# Substitutions in a minibinder against a Bacillaceae FeS assembly protein

Target, an FeS assembly protein from Bacillaceae (possibly a single domain): MYNSIIVDYFSKPRHSGDMIDANRELKIGNSVCGDTIFMKIKVMDGKVVDAKYKAYGCATSLATADIFADYIIGKSIAEIGQLLTHEIDRMLGDLEPPQMHCLNILHDLFEQILSEA

Starting minibinder, 93 residues: RSLLEQLLELFRKIAEARPGELERFRRRFKELIMEIMRENGEELEERLAERVASEVLMQSPEFLRGFVRQAELNELNAEDLARSMLRSYRASQ

A model of the two together, with the target as the first chain:
Amino acid sequence: MYNSIIVDYFSKPRHSGDMIDANRELKIGNSVCGDTIFMKIKVMDGKVVDAKYKAYGCATSLATADIFADYIIGKSIAEIGQLLTHEIDRMLGDLEPPQMHCLNILHDLFEQILSEA
Amino acid sequence: RSLLEQLLELFRKIAEARPGELERFRRRFKELIMEIMRENGEELEERLAERVASEVLMQSPEFLRGFVRQAELNELNAEDLARSMLRSYRASQ
């Protein structure tokens, strides 16, 4: 059973695609084991201007990538860094136990965008 | 017609299906996913394929159209889609 947040973002992806002028890249997983997210982000003056992703995996992980991209666009890295753990934990709605690995994916994405190269 | 085209067409039909058509589409879906996995070197157990098919047919039309949209946007092949549905089934247990 998928909650309404997952259904919405899975069914109406807002940010799937590629980006020519990206200056940040985030990566989840590998193609061998399962869920894979490759995300390209453009950051200007400390603000996320755009984000696009390609992903392979279950419906929940595809929605997770889109939810994350939708959240960060228009925000500064500083704002993103002030988000509390429990606020992140609620972004995917009420997950079923087998879906809980997507919280780890989501936290990993937040860790990566806050880690500048 | 490729297995991918057959699967996507089936998703579109299921999304618009009348109640009397659902059992026929469930059987066709089961056969398709087993064939896709077999062509990719994996003999999917019929009971598992049947449970996956039943779960897919319980989804809203919007969710089913989402699979078609995701296949296009992420350039998924038939195996990618089948594996996505198998993982989605496990996530819904």
């Amino acid at each position: 059973m998928y909650n309404s947040i997952i259904v919405d973002y899975f069914s109406k992806p807002r940010h799937s695609g590629d980006m020519i002028d990206a200056n940040r890249e985030l990566k989840i997983g590998n193609s061998v084991c399962g869920d894979t997210i490759f995300m390209k982000i453009k950051v200007m003056d400390g603000k996320v201007v755009d984000a696009k992703y390609k992903a392979y995996g279950c419906a929940t992980s595809l929605a997770t990538a889109d939810i994350f991209a939708d959240y960060i666009i228009g925000k500064s890295i500083a704002e993103i860094g002030q988000l509390l753990t429990h606020e992140i934990d609620r972004m995917l709605g009420d997950l079923e136990p087998p879906q809980m690995h997507c919280l780890n994916i989501l936290h990993d994405l937040f860790e990566q965008i806050l880690s500048e190269a | 017609r490729s297995l991918l085209e057959q699967l996507l067409e089936l998703f579109r039909k299921i999304a618009e299906a009348r109640p009397g058509e659902l059992e026929r589409f469930r059987r066709r879906f089961k056969e398709l996913i087993m064939e896709i996995m077999r062509e990719n070197g994996e003999e999917l157990e019929e009971r598992l394929a049947e449970r996956v098919a039943s779960e897919v047919l319980m989804q809203s039309p919007e969710f089913l159209r989402g699979f078609v949209r995701q296949a296009e946007l992420n350039e998924l092949n038939a195996e990618d889609l089948a594996r996505s549905m198998l993982r989605s089934y496990r996530a819904s247990q």

Binder helix 4 lies across target Phe10, Ser11 and Pro13 and reaches Tyr2 and Leu62. The end of this helix, the following loop and helix 5 meet the target segment from Ala55 to Ala59, largely through hydrogen bonds to its backbone.

All structures and effects described here are computed, and none is measured. Each design is built from and compared with the reference, the best design up to that point. Substituted residues always belong to the binder.

## 1. Position 66

Glycine 66 to alanine adds a methyl group where helix 4 grazes target Phe10 and Ser11. The design scores level with the reference and is not kept. Ala66 packs against both residues, but binder Glu62, Arg69 and Leu73 lose contacts, which may cancel the gain.

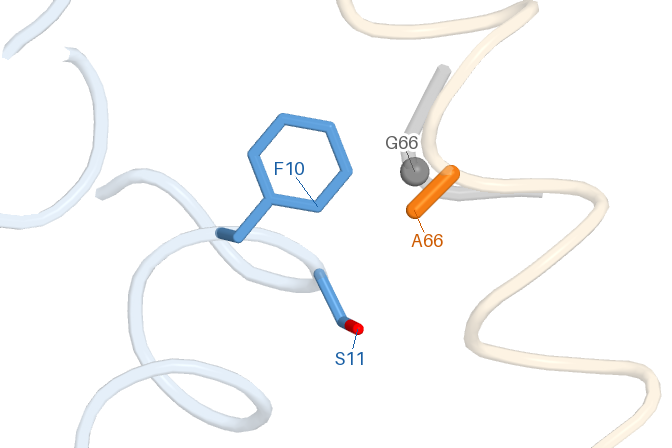
Glycine 66 to alanine beside target Phe10 and Ser11, with the old residue gray, the new orange and target residues blue. The close-ups each come from a single predicted structure, whose polar contacts are dashed; the text goes by what most predictions agree on, which may be fewer bonds.

## 2. Position 74

Asparagine 74 to tyrosine replaces a residue hydrogen-bonded to the backbone of target Ala55. The modelled interaction gets weaker. Tyr74 cannot be placed reliably, so a poor fit of the ring is only a conjecture.

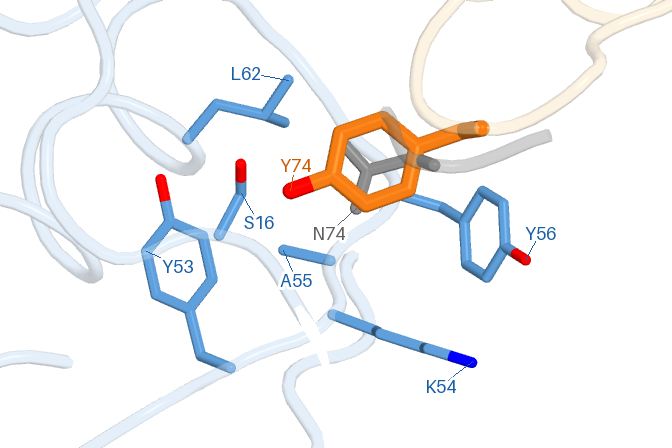
Asparagine 74 to tyrosine, with target Ser16, Lys54, Ala55 and Tyr56.

## 3. Position 63

Phenylalanine 63 to glutamine puts an amide in place of a helix 4 ring that contacts target Tyr2, Phe10 and Ala59. This is expected to reduce affinity sharply. The resulting geometry is uncertain, but a polar group probably suits this nonpolar patch poorly.

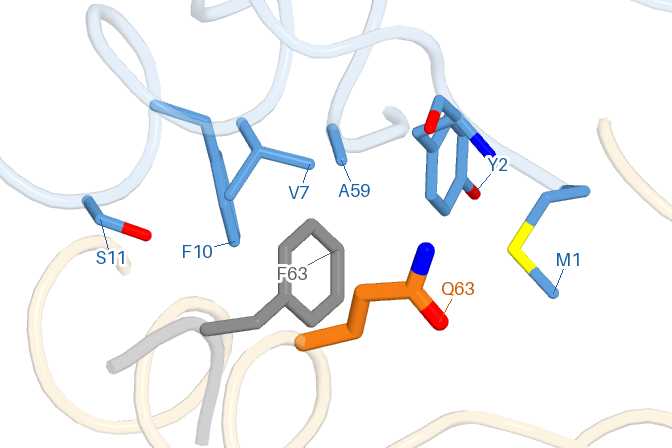
Phenylalanine 63 to glutamine, with target Tyr2, Val7, Phe10 and Ala59.

## 4. Position 55

Glutamate 55 to phenylalanine changes a helix 3 residue that only brushes target Met1. The modelled interaction gets much stronger, and this design becomes the reference. Phe55 packs against target Tyr2, as does binder Ser92. The ring likely buries aromatic surface that glutamate leaves exposed.

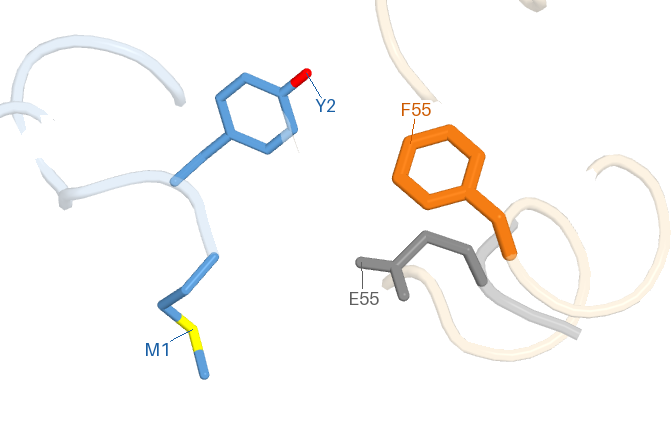
Glutamate 55 to phenylalanine, with target Met1 and Tyr2.

## 5. Positions 70, 87 and 88

This design combines glutamine 70 to leucine, arginine 87 to histidine and serine 88 to isoleucine. Gln70 in helix 4 hydrogen-bonds to the backbone of target Phe10. In helix 5, Arg87 rests on target Gly34 and Cys58, while Ser88 hydrogen-bonds to target Tyr2 and Ala59. The combination is predicted to destabilize the complex severely. No dependable structure emerges; lost hydrogen bonds may contribute, but no substitution can be singled out.

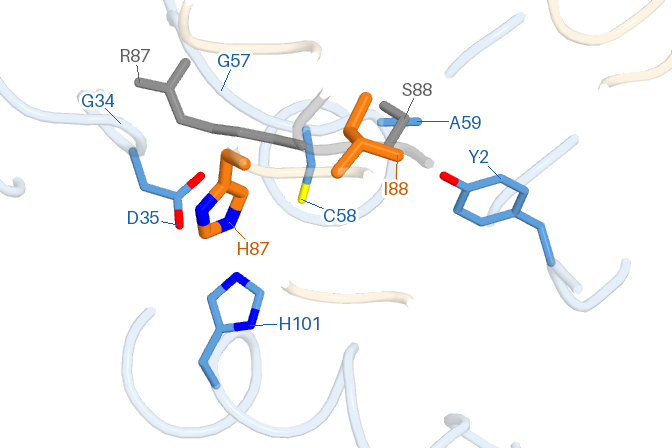
Arginine 87 to histidine and serine 88 to isoleucine, with target Tyr2, Gly34, Cys58 and Ala59.

## 6. Position 70

Glutamine 70 to valine removes a side chain that bonds to the target Phe10 backbone and lies against Phe10 and Leu62. The design scores far below the reference. Val70 retains the packing but not the hydrogen bond, suggesting that the amide matters here.

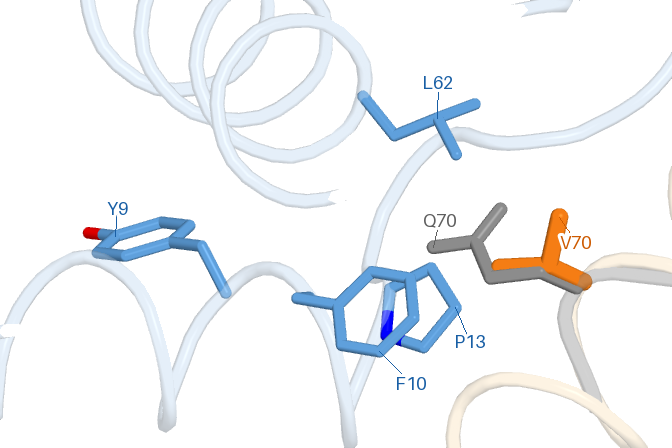
Glutamine 70 to valine, with target Phe10 and Leu62.

## 7. Position 66

Glycine 66 to alanine, close to target Phe10 and Ser11, is now made with binder Phe55 present. Here it is expected to hurt considerably. Ala66 again meets both residues, while binder Glu62 loses its contact with target Val7 and its hydrogen bond to Ser11. The methyl may displace a helix that sits differently in this reference.

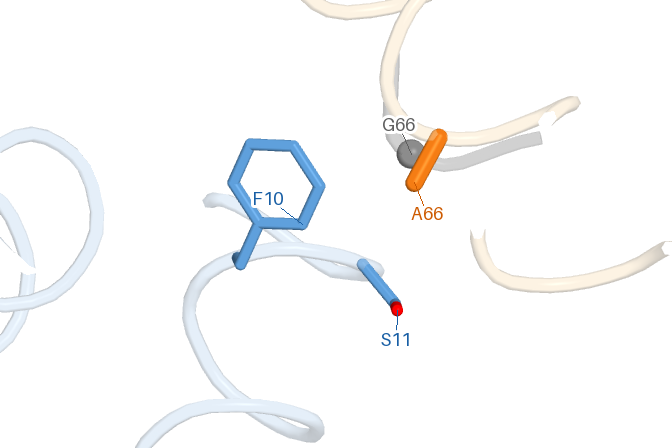
Glycine 66 to alanine, with target Phe10 and Ser11.

## 8. Positions 63, 76 and 86

Phenylalanine 63 to valine accompanies leucine 76 to tryptophan and leucine 86 to isoleucine. Phe63 covers target Tyr2, Val7, Phe10 and Ala59, loop residue Leu76 touches target Tyr56, and Leu86 in helix 5 makes no lasting target contact. The design scores far above the reference, and all three substitutions are carried forward.

Trp76 packs against target Tyr56 and Leu62 and hydrogen-bonds to the Ala55 backbone. Val63 only skims the target, Ile86 stays off it, and binder Phe67 gains contact with target Ala59. The indole, offering a broad face and a hydrogen-bond donor, plausibly contributes, although this design does not isolate it.

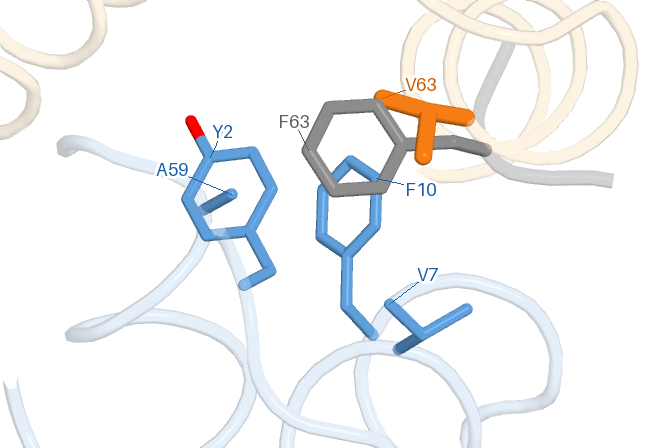
Phenylalanine 63 to valine, with target Tyr2, Val7, Phe10 and Ala59.

## 9. Position 80

Aspartate 80 to leucine removes a helix 5 charge lying against target Tyr56. Predicted affinity is essentially unchanged, and Asp80 stays. Leu80 keeps the contact and binder Arg83 joins it, so the charge appears dispensable.

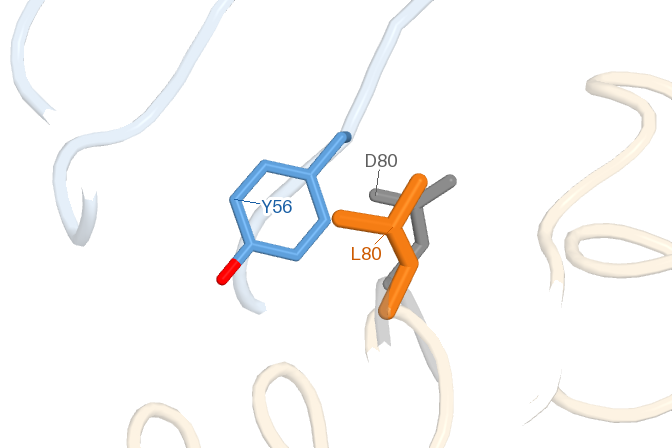
Aspartate 80 to leucine, with target Tyr56.

## 10. Positions 70, 76 and 80

Glutamine 70 to asparagine, tryptophan 76 to phenylalanine and aspartate 80 to alanine shrink side chains around target Phe10, Ala55, Tyr56 and Leu62. The design scores about the same as the reference, which is retained. Asn70 preserves the bond to Phe10, Phe76 keeps the packing without the bond to Ala55, and Ala80 hardly reaches Tyr56. Unless the effects offset one another, aromatic bulk at position 76 seems more important than its hydrogen bond.

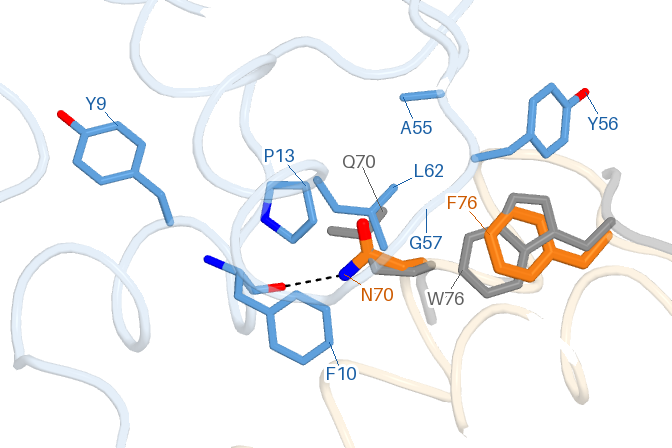
Glutamine 70 to asparagine and tryptophan 76 to phenylalanine, with target Phe10, Ala55, Tyr56 and Leu62.

## 11. Position 75

Glutamate 75 to glycine removes a loop side chain that forms a salt bridge with target Lys54. This is expected neither to help nor to hurt, and is not adopted. Gly75 has no persistent target contact; the bridge may be worth little because water competes for both charges.

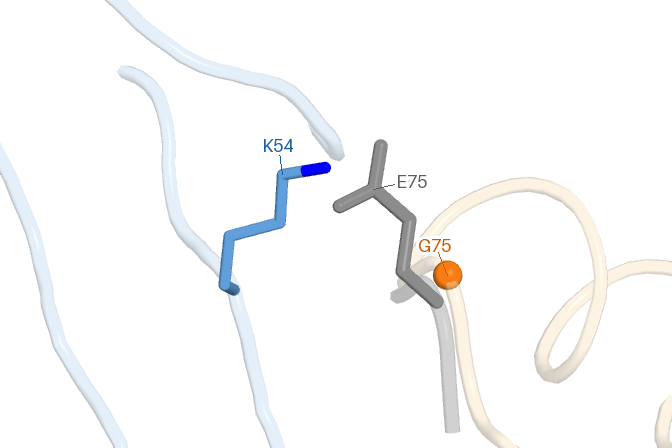
Glutamate 75 to glycine, with target Lys54.

## 12. Position 93

Glutamine 93 to methionine alters the binder's last residue, which grazes target Pro98. The modelled interaction holds steady, and the reference stands. Met93 is equally peripheral, perhaps because the chain end is mobile.

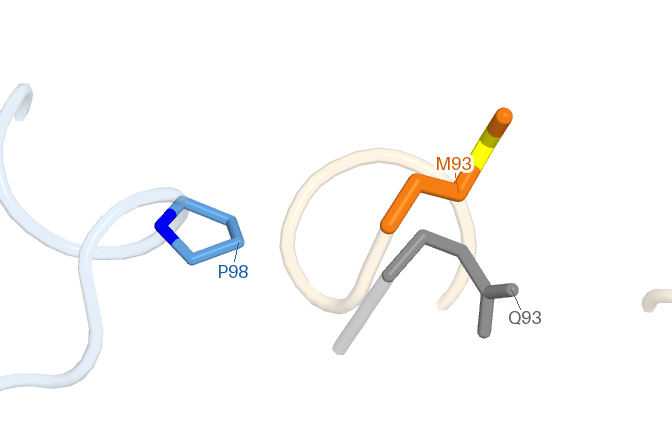
Glutamine 93 to methionine, with target Pro98.

## 13. Position 85

Methionine 85 to alanine shortens a helix 5 residue with no consistent target contact. The substitution is expected to enhance affinity and enters the reference. Ala85 also stays clear of the target, and binder Phe67 loses its contact with target Ala59. These contacts do not explain the gain.

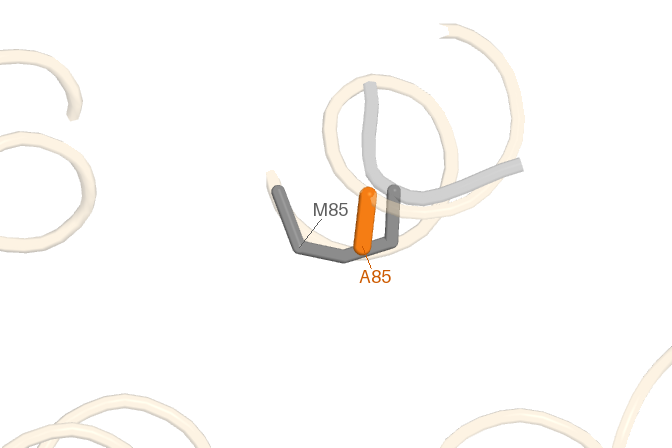
Methionine 85 to alanine, with no target residue near enough to show.

## 14. Position 66

Glycine 66 to methionine introduces a long side chain where the binder lightly touches target Phe10 and Ser11. The modelled interaction gets much weaker. Met66 contacts both residues and target Pro13, but binder Val63 loses its packing against target Tyr2 and Val7, and binder Arg69 leaves Pro13. As with alanine, added bulk seems to come at the neighbors' expense.

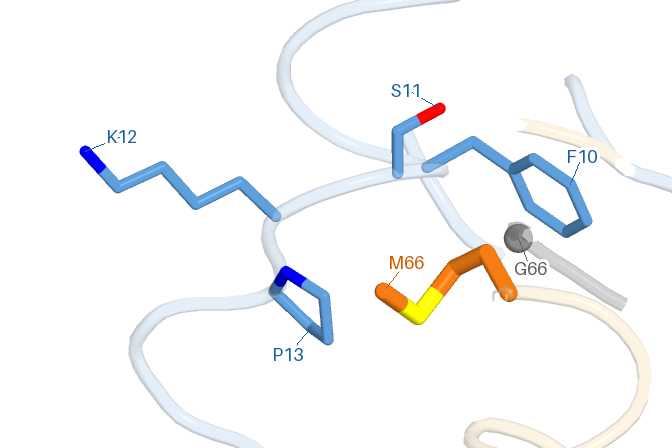
Glycine 66 to methionine, with target Phe10, Ser11, Lys12 and Pro13.

## 15. Position 62

Glutamate 62 to isoleucine replaces a helix 4 residue that contacts target Val7 and hydrogen-bonds to Ser11. The design scores on a par with the reference and is set aside. Ile62 scarcely reaches either residue, suggesting that these contacts are minor and that their loss alone does not explain design 7.

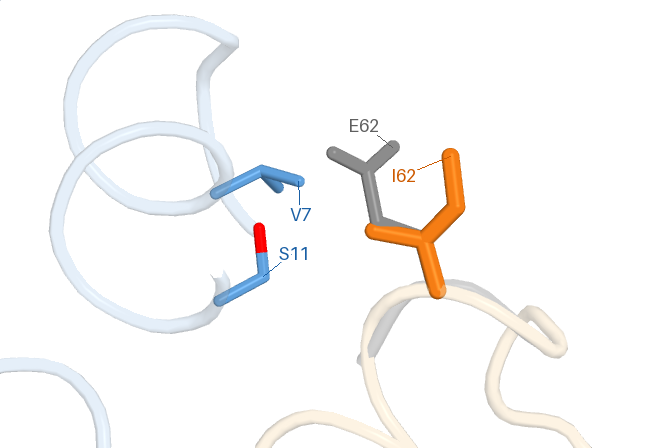
Glutamate 62 to isoleucine, with target Val7 and Ser11.

## 16. Position 70

Glutamine 70 to asparagine, now alone, shortens the side chain bonded to the target Phe10 backbone. Predicted stability is about the same, and Gln70 remains. Asn70 keeps the hydrogen bond and the packing against target Phe10 and Leu62. Set beside valine, this suggests that the amide matters more than its reach.

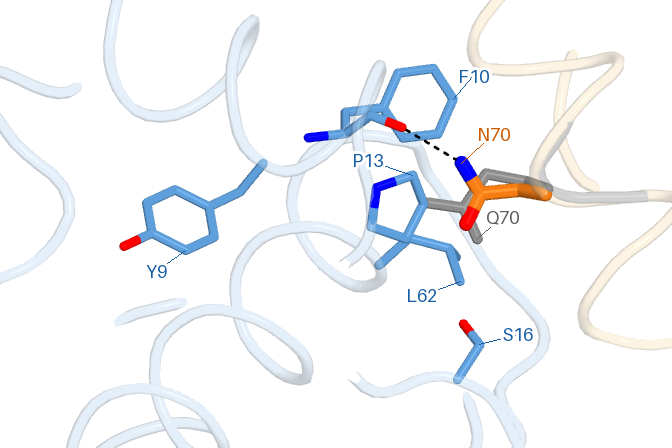
Glutamine 70 to asparagine, with target Phe10 and Leu62.

## 17. Position 76

Tryptophan 76 to alanine removes the ring that covers target Tyr56 and Leu62 and bonds to Ala55. This is predicted to destabilize the complex greatly. Ala76 makes no sustained target contact, supporting a major role for a large side chain here.

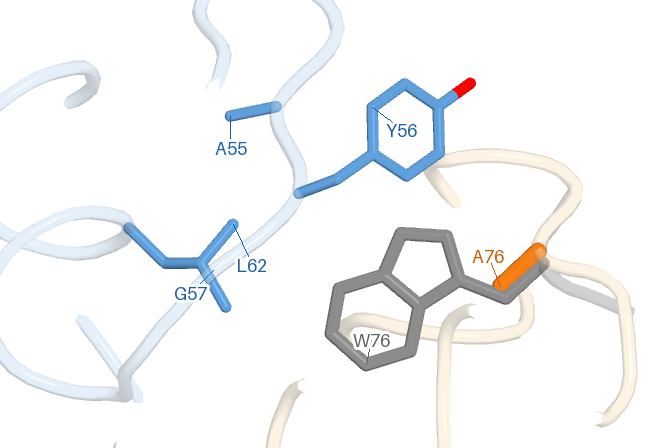
Tryptophan 76 to alanine, with target Ala55, Tyr56 and Leu62.

## 18. Position 91

Alanine 91 to phenylalanine enlarges a helix 5 residue resting on target Cys58. Expected affinity hardly moves, and Ala91 is kept. Phe91 additionally reaches target His101, and binder Arg87 forms a salt bridge with target Asp35, but these contacts apparently add little.

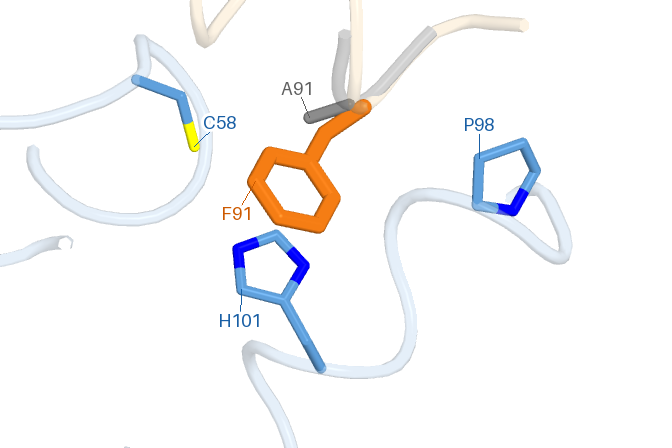
Alanine 91 to phenylalanine, with target Cys58, Pro98 and His101.

## 19. Position 74

Asparagine 74 to aspartate charges a residue that touches target Lys54 and bonds to the Ala55 backbone. The design scores below the reference. Asp74 keeps both interactions and adds a hydrogen bond to target Ser16, though its packing against Ala55 lapses. The cost of partly burying a charge may outweigh the new bond.

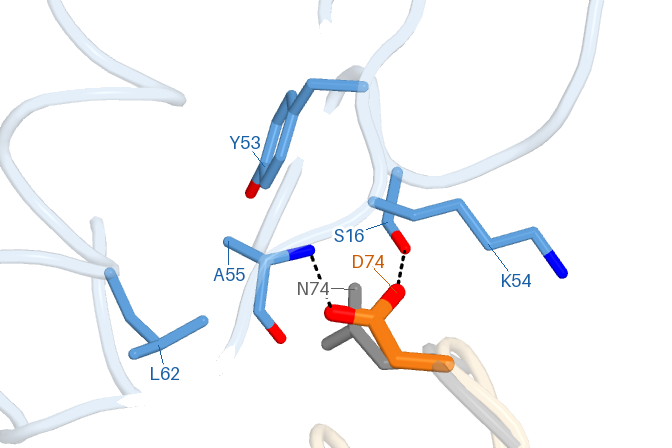
Asparagine 74 to aspartate, with target Ser16, Lys54 and Ala55.

## The best design and what the predictions favor

Design 13 is the best overall and scores far above the start. It carries glutamate 55 to phenylalanine, phenylalanine 63 to valine, leucine 76 to tryptophan, methionine 85 to alanine and leucine 86 to isoleucine.

Final sequence: RSLLEQLLELFRKIAEARPGELERFRRRFKELIMEIMRENGEELEERLAERVASFVLMQSPEVLRGFVRQAELNEWNAEDLARSAIRSYRASQ

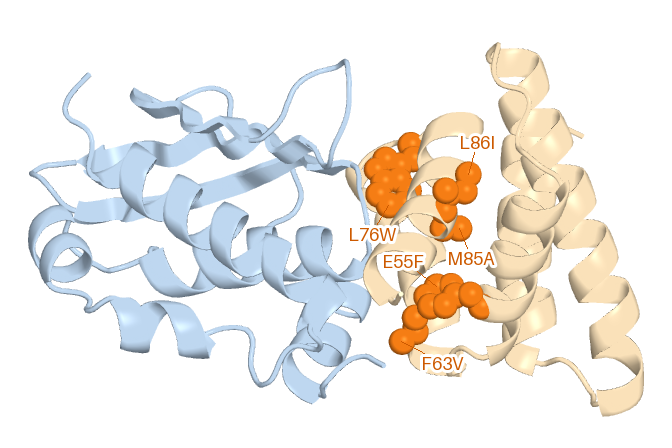
The final complex, with the target pale blue, the binder pale orange and side chains that differ from the start as orange spheres.

The predictions favor aromatic side chains at binder position 55, against target Tyr2, and at position 76, against target Tyr56 and Leu62. Along helix 4 they favor a nonpolar residue at 63, glycine at 66, and neutral amides that bond to the target backbone: glutamine or asparagine at 70 and asparagine at 74. Alanine is preferred to methionine at 85, for unclear reasons. Keeping binder Arg87 and Ser88 is prudent, though neither is varied alone.

Binder positions 62, 75, 80, 91 and 93 tolerate the substitutions tried. The predictions argue against glutamine at 63, added bulk at 66, loss of the amide at 70, tyrosine or aspartate at 74, and a small side chain at 76.